The target, an ABC transporter related protein from Kyrpidia (possibly just one domain of it): MIELRRASIIRNGRILLYPVNLTLESGVLATVTGPNGAGKTTLLRLMSGLWRPSEGEVLLDGESPSARHRGQIGLVLQESMLYGGLTVRENLRFFGRLYRVSDLENRIHDLANELRFERRLNDPVSVLSKGYTQRVTLARALLPKPRLLLLDEPFDGLDPSVRGLVKEVLALRVAEGATAVVVTHDLKLTPHADVQIQLNRGRVAVVSPGNKVS

The starting design, a 71-residue minibinder: MSALEEAKKLKKEDFDPDDDFLENIQDIVDILMSDDPEGIKVIFKIMEKAFKTDINDEELFDLVLKLIKEF

Predicted structure:
Amino acid sequence: MIELRRASIIRNGRILLYPVNLTLESGVLATVTGPNGAGKTTLLRLMSGLWRPSEGEVLLDGESPSARHRGQIGLVLQESMLYGGLTVRENLRFFGRLYRVSDLENRIHDLANELRFERRLNDPVSVLSKGYTQRVTLARALLPKPRLLLLDEPFDGLDPSVRGLVKEVLALRVAEGATAVVVTHDLKLTPHADVQIQLNRGRVAVVSPGNKVS
Amino acid sequence: MSALEEAKKLKKEDFDPDDDFLENIQDIVDILMSDDPEGIKVIFKIMEKAFKTDINDEELFDLVLKLIKEF
């Protein structure tokens, strides 16, 4: 469960997010929509604990997120955090060590099979297509089996088959009890969503009780 | 002040000696990630250097602090 209690972000004298009140339970998928610059990435940074609230609080299962919770939060922003000078496997090993992932080599192989990049494990990240880079980026975030997934446009620029795979993997994690927050402009590509959130000029509103994909 | 300038001011004594070295590295990585391309370049340098060595967590933490100051 993630909870925002009057949580705001003020940076360099500018209000990036006005106070937010929001609660998302375990096993919930929420979508976030809004125009560019409305605060969608800022909201993800706030929920992840990457940025601390200027006022109010953010609680993950009743505690403020910190470095000790990093392994409980999978964060995918526009930057992949994958270094092109290292192989896929080497990138995943670095983050797996950092987050103290148990049985890391098997975890890497399991994710590589699930996300269908096992044949690329020894390729430098610099030679990957966008579709492969996105799947490896998702694997990086999934390494520690996070309870909270925060994904910024995870479907953008992907062909239909890759988007379908990402949708399926996300739906499985939510079905297993993860909370997922997905920034997207295309609601048809998300799994069935329980909550729809709109941002406009730094203001957050819950618009409907979810996306019931027909 | 940029996230990289903030990170450069960090010294080993600024961290609780009872804290886990990997947790301290995670805090630094979070600071660097909060400020886009400059912080990310530092993270990539850390990854490049850390992968080539078989070092323990304290040695990795010391390496991280050293590399930040070189930027």

The site on the target was a hydrophobic patch including Met81, Tyr83, Phe94, Phe95 and Leu98, bordered by Arg45, Arg68, Arg70, Arg97 and Arg100. The binder met it mainly with its second and third helices. Every structure and outcome here is a computer prediction, not an experimental measurement.

The first variant changed binder Phe44 to Asn and Ile55 to Val, and was a much poorer predicted binder. In helix 3, Phe44 had lain against target Met81, Leu82 and Tyr83, whereas the small, polar Asn reached only Tyr83. Val55 kept the backbone hydrogen bond to target Arg97, so lost packing may have contributed.

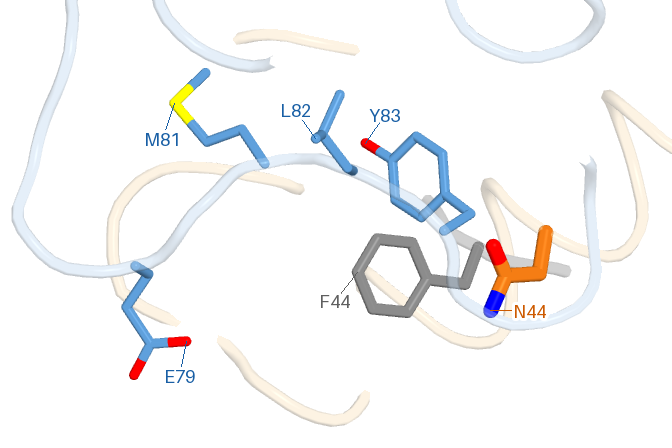
Phe44 to Asn beside target Met81, Leu82 and Tyr83, with the old side chain gray, the new one orange and target residues blue. Throughout, dashed lines are the polar contacts of just the one model drawn; the text goes by what most predictions agree on, which may be fewer bonds.

With Ser34 to Ala and Asp57 to Ala, computed binding fell sharply. Ala34 gained a backbone hydrogen bond to target Trp51, but Ala57, in helix 4, had no charge to maintain the salt bridge to target Arg97. That seems the likelier cost.

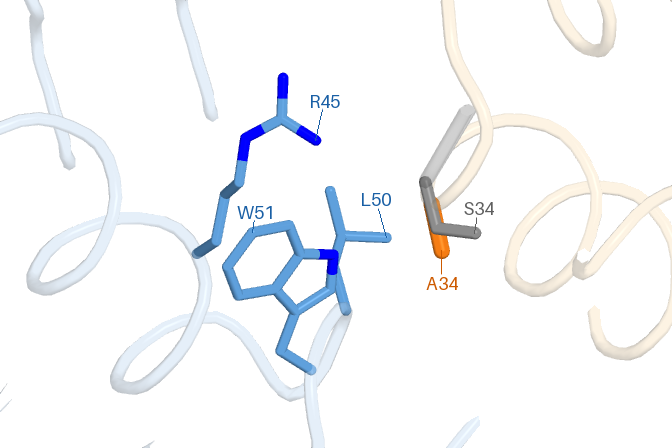
Ser34 to Ala near target Arg45, Leu50 and Trp51.

Asp20 to Tyr with Met47 to Leu gave a far poorer predicted binder, which could not be placed reliably on the target. Asp20 had paired with target Arg100, and Met47 had nestled among target Tyr83, Leu86, Asn91, Phe94 and Phe95. Losing either the charge or the flexible, unbranched side chain could have mattered.

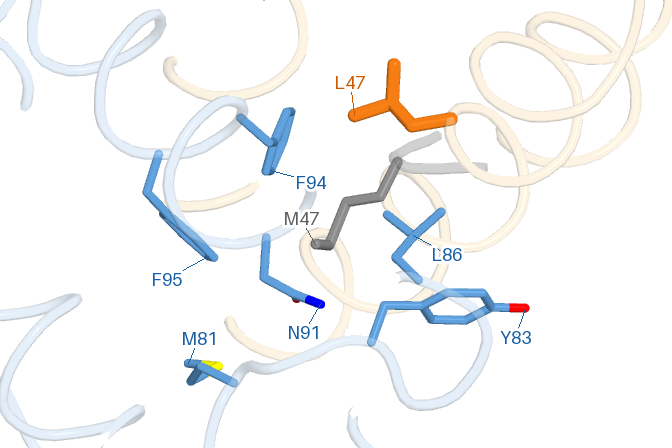
Met47 to Leu among target Tyr83, Leu86, Phe94 and Phe95.

The next variant combined Asp19 to Lys, Met33 to Leu, Ser34 to Gly and Met47 to Phe. Computed binding dropped steeply, and the binding mode was again uncertain. Lys reversed a charge that had paired with target Arg68, Gly can loosen a helix, and Phe might crowd Met47's pocket, but the effects could not be separated.

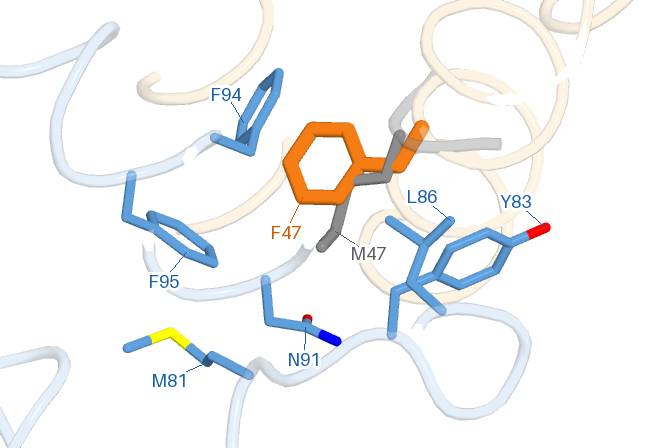
Met47 to Phe among target Tyr83, Leu86, Phe94 and Phe95.

Leu22 to Asp and Asp30 to Glu, both in helix 2, made a much poorer predicted binder with no dependable docking position. Leu22 had rested against target Arg100, while Asp30 had formed a salt bridge with target Arg70. Glu preserved that charge, so replacing the hydrophobic Leu was perhaps the greater disruption.

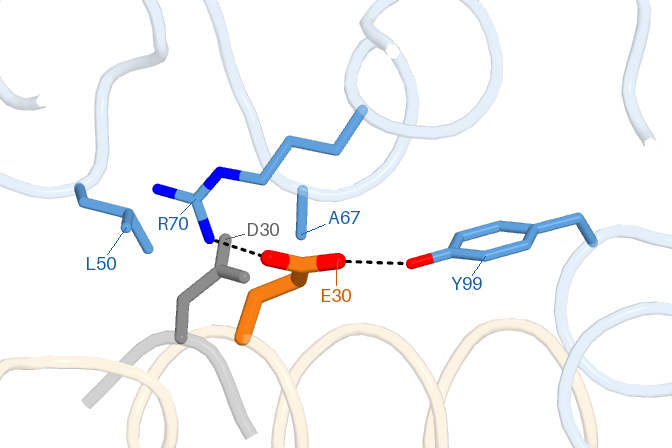
Asp30 to Glu near target Leu50 and Arg70.

Computed binding went up with Asp18 to Lys, Asp30 to Met, Ile31 to His and Ile40 to Arg. Met30 traded the salt bridge for hydrophobic contact with target Leu75 and Met81. His31 hydrogen-bonded to the backbone of target Leu50, Arg40 paired with target Glu79, and Lys18 made no lasting contact. The gain belonged to the set as a whole, which became the parent sequence.

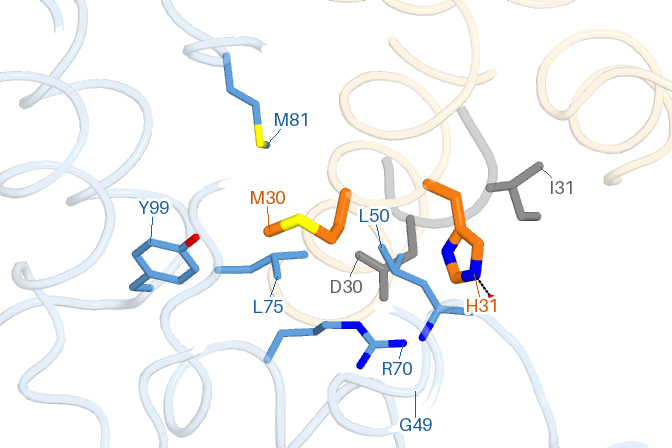
Asp30 to Met and Ile31 to His near target Leu50, Arg70, Leu75 and Met81.

Asn56 to Ser with Leu60 to Phe left computed binding about level. Phe60 reached target Phe94, Arg97 and Leu98, while Ser56 lost a backbone hydrogen bond to that arginine. The two may have offset each other, and neither was kept.

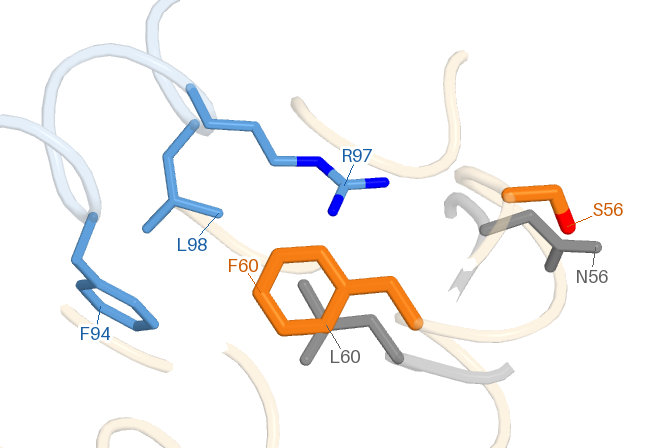
Leu60 to Phe and Asn56 to Ser beside target Phe94, Arg97 and Leu98.

A variant with Met30 to Asp and Met33 to Ala was a far poorer predicted binder. The salt bridge to target Arg70 returned, but position 30 left target Leu75 and Met81, and binder His31 lost hold of target Leu50. Ala33 still touched target Met81. This stretch of helix 2 apparently benefited from hydrophobic bulk.

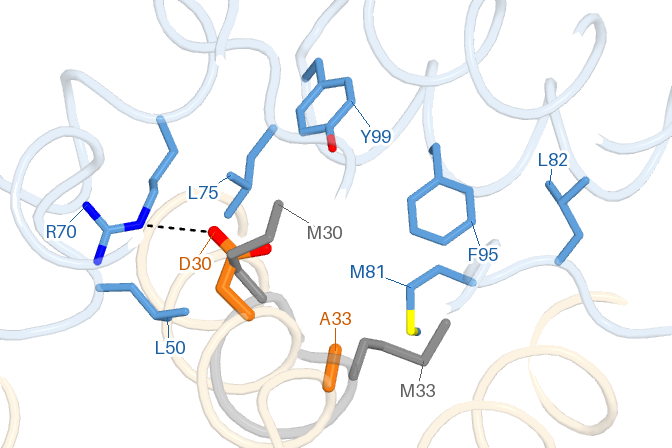
Met30 to Asp and Met33 to Ala near target Arg70, Leu75 and Met81.

Met33 to Leu and Phe51 to Thr produced a better predicted binder. Leu33 kept contact with target Met81 and added Phe95. The smaller Thr51, in helix 3, sat against target Leu86 and Glu90, where Phe had met Glu90 and Arg93. Both may have improved the fit, and both entered the parent sequence.

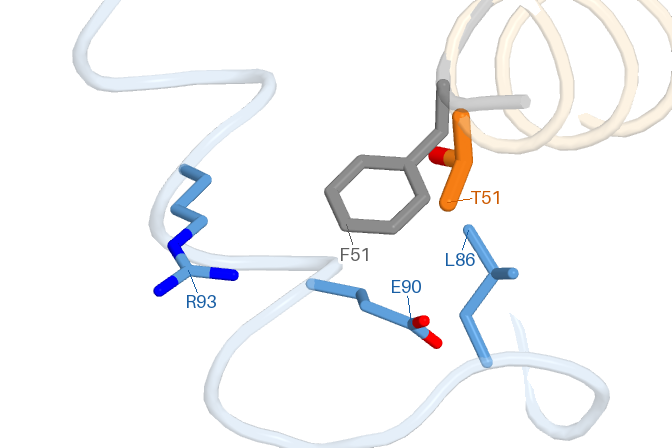
Phe51 to Thr beside target Leu86, Glu90 and Arg93.

After Asp27 to Gln and His31 to Tyr, computed binding hardly moved. Gln27 gave up a salt bridge to target Arg70 and leaned on target Ala67, and Tyr31 lost the hydrogen bond to target Leu50. Neither polar link seemed essential, and the parent sequence stayed.

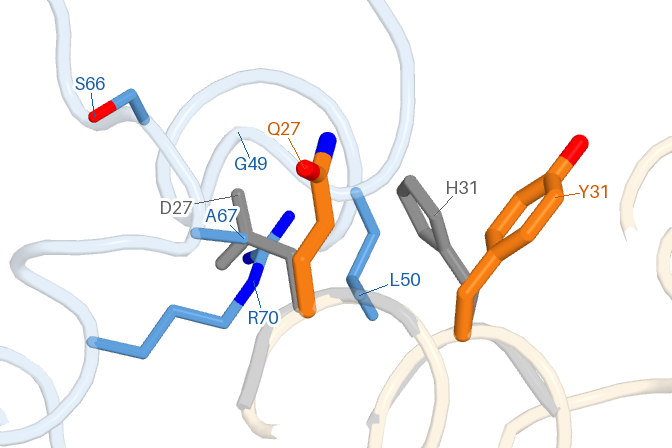
Asp27 to Gln and His31 to Tyr near target Leu50, Ala67 and Arg70.

Glu48 to Val plus Asp57 to Leu sent computed binding far down. Val48 still touched target Tyr83 and added Leu86, but Leu57 forfeited salt bridges to target Arg97 and Arg100. As with Ala earlier, the missing negative charge at 57 was a plausible cause.

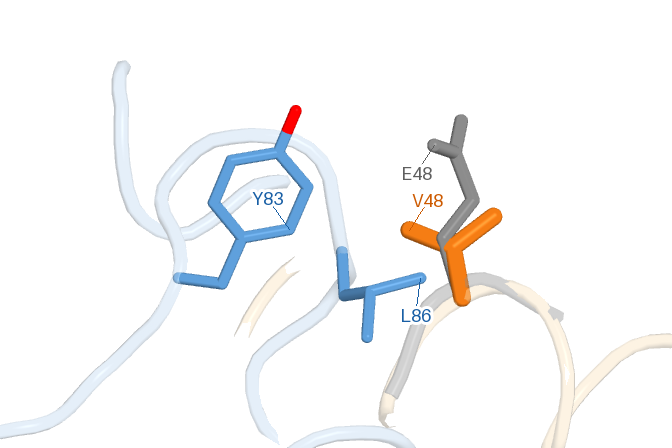
Glu48 to Val beside target Tyr83 and Leu86.

Asp27 to Asn with Phe44 to Asn was about as good a predicted binder as the parent sequence, and was not adopted. Asn27 let go of target Arg70, which paired with binder Glu23 instead. Asn44 again reached only target Tyr83, so losing the ring was tolerable in this setting, and lost packing alone may not explain the first variant.

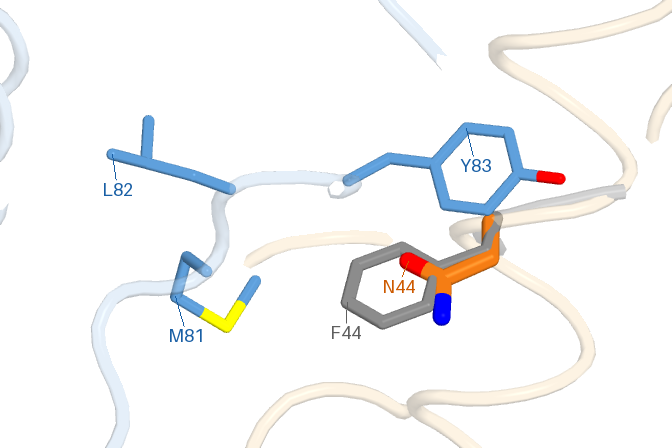
Phe44 to Asn near target Met81, Leu82 and Tyr83.

Gln26 to His, Pro37 to Glu, Ile55 to Leu and Val64 to Ser made little difference to computed binding and were set aside. His26 stayed against target Arg70, Leu98 and Tyr99, without Gln's hydrogen bond to the Leu98 backbone. Leu55 retained its backbone bond to target Arg97, and the other two positions stayed clear of the target.

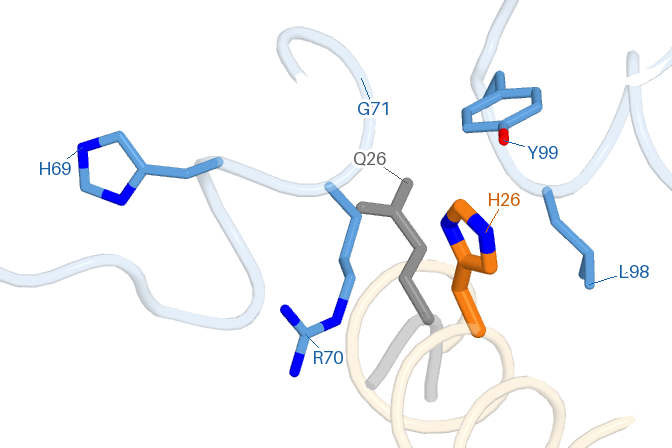
Gln26 to His beside target Arg70, Leu98 and Tyr99.

Glu23 to Met and Phe44 to Leu yielded a much poorer predicted binder. Met23 only grazed target Ala67 and Arg68, and Leu44 lost target Met81 and Leu82. Since Asn had just been tolerated with the same losses, removing an acid near the target's arginines may have mattered, though Glu23 had made no stable contact.

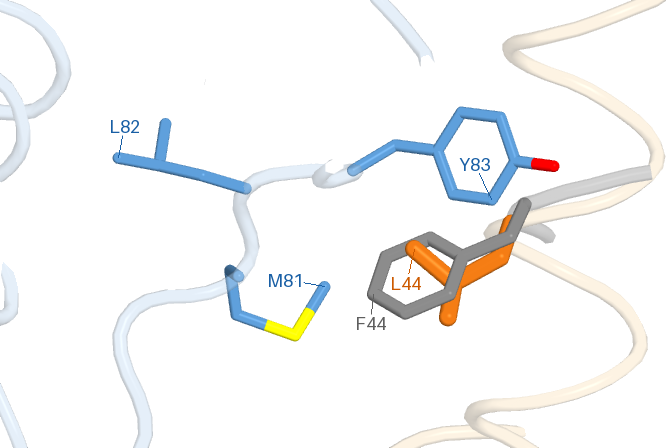
Phe44 to Leu near target Met81, Leu82 and Tyr83.

Computed binding went down heavily with Leu22 to Phe, Asp27 to Glu, Asp35 to Asn and Glu48 to Ser. Phe22 kept target Arg100 but lost Arg97 and Leu98, while Glu27 preserved the salt bridge to target Arg70. Asn35 reduced a salt bridge with target Arg45 to a hydrogen bond, and Ser48 only brushed target Tyr83. These losses may have added up.

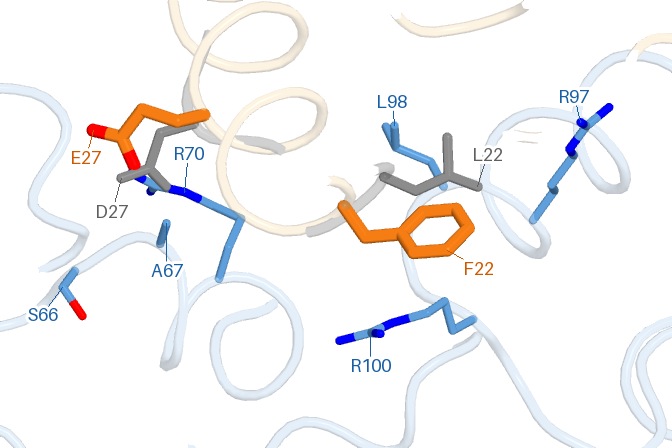
Leu22 to Phe and Asp27 to Glu near target Arg70, Arg97, Leu98 and Arg100.

Glu23 to Asp with Gln26 to Arg raised computed binding. The shorter Asp23 settled against target Ala67 and Arg68 and formed a salt bridge with target Arg100. Arg26 lay along target Gly71, Leu98 and Tyr99, hydrogen-bonding to the backbones of both Ala67 and Leu98. Its length and multiple donors probably suited that span. The pair joined the parent sequence.

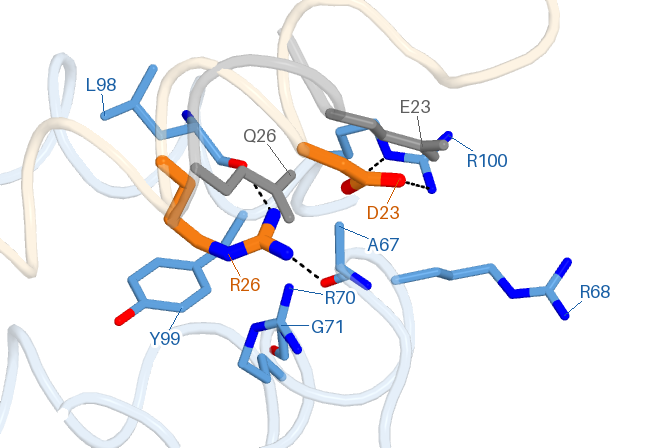
Gln26 to Arg and Glu23 to Asp among target Ala67, Arg68, Leu98, Tyr99 and Arg100.

Leu22 to Phe, His31 to Tyr, Arg40 to Asn and Met47 to Phe together made a far poorer predicted binder. Phe22 added target Leu98, Tyr31 met target Leu50, and Asn40 moved from target Glu79 to Tyr83. Phe47 held target Phe94 but lost Tyr83, Leu86 and Asn91, suggesting that a rigid ring fitted this pocket badly.

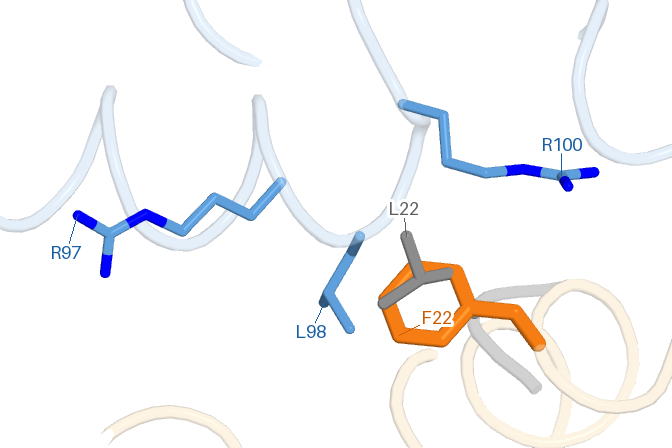
Leu22 to Phe beside target Arg97, Leu98 and Arg100.

With Arg40 to Asp and Phe44 to Ala, computed binding went down. Asp40 lost contact with target Glu79, possibly through charge repulsion, and Ala44 kept target Tyr83 but no longer reached Leu82. Neither mutation was retained.

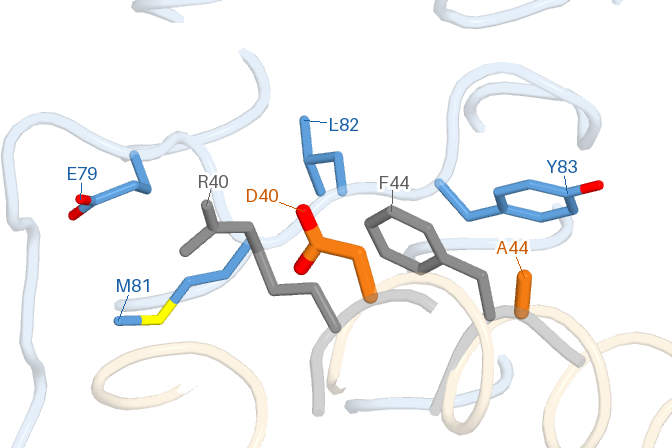
Phe44 to Ala and Arg40 to Asp near target Glu79, Leu82 and Tyr83.

The best design was therefore the variant that introduced Asp23 and Arg26, which also carried Lys18, Met30, His31, Leu33, Arg40 and Thr51. It was a far better predicted binder than the starting design, with a confidently modelled interface.

Its sequence: MSALEEAKKLKKEDFDPKDDFLDNIRDIVMHLLSDDPEGRKVIFKIMEKATKTDINDEELFDLVLKLIKEF

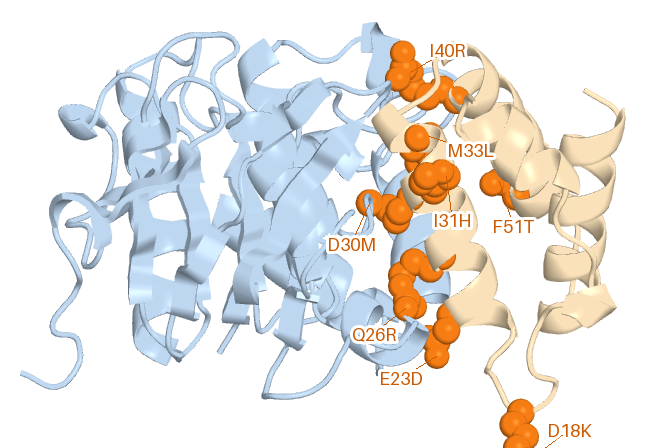
The final complex, with the target pale blue, the binder pale orange and side chains that differ from the start as orange spheres.

Mutations always came in groups, so preferences at single positions remain inferences. In the center, the predictions favored hydrophobic side chains on the binder: Met30 and Leu33 against target Met81, and Met47 between target Tyr83 and Phe94, with a compact Thr51 nearby. Around the edge they favored binder acids facing target arginines, with Asp20 and Asp23 at Arg100, Asp35 at Arg45 and Asp57 at Arg97. They also favored binder Arg26 reaching the target backbone, and binder Glu48 beside target Tyr83.

Binder positions 27, 31 and 55 tolerated some substitutions, and Phe44 was the safest choice at its position, though not always necessary. The predictions argued against replacing Met47 or Leu22, removing the charge at 57, shrinking 30 and 33 together, or placing an acid at 40 opposite target Glu79.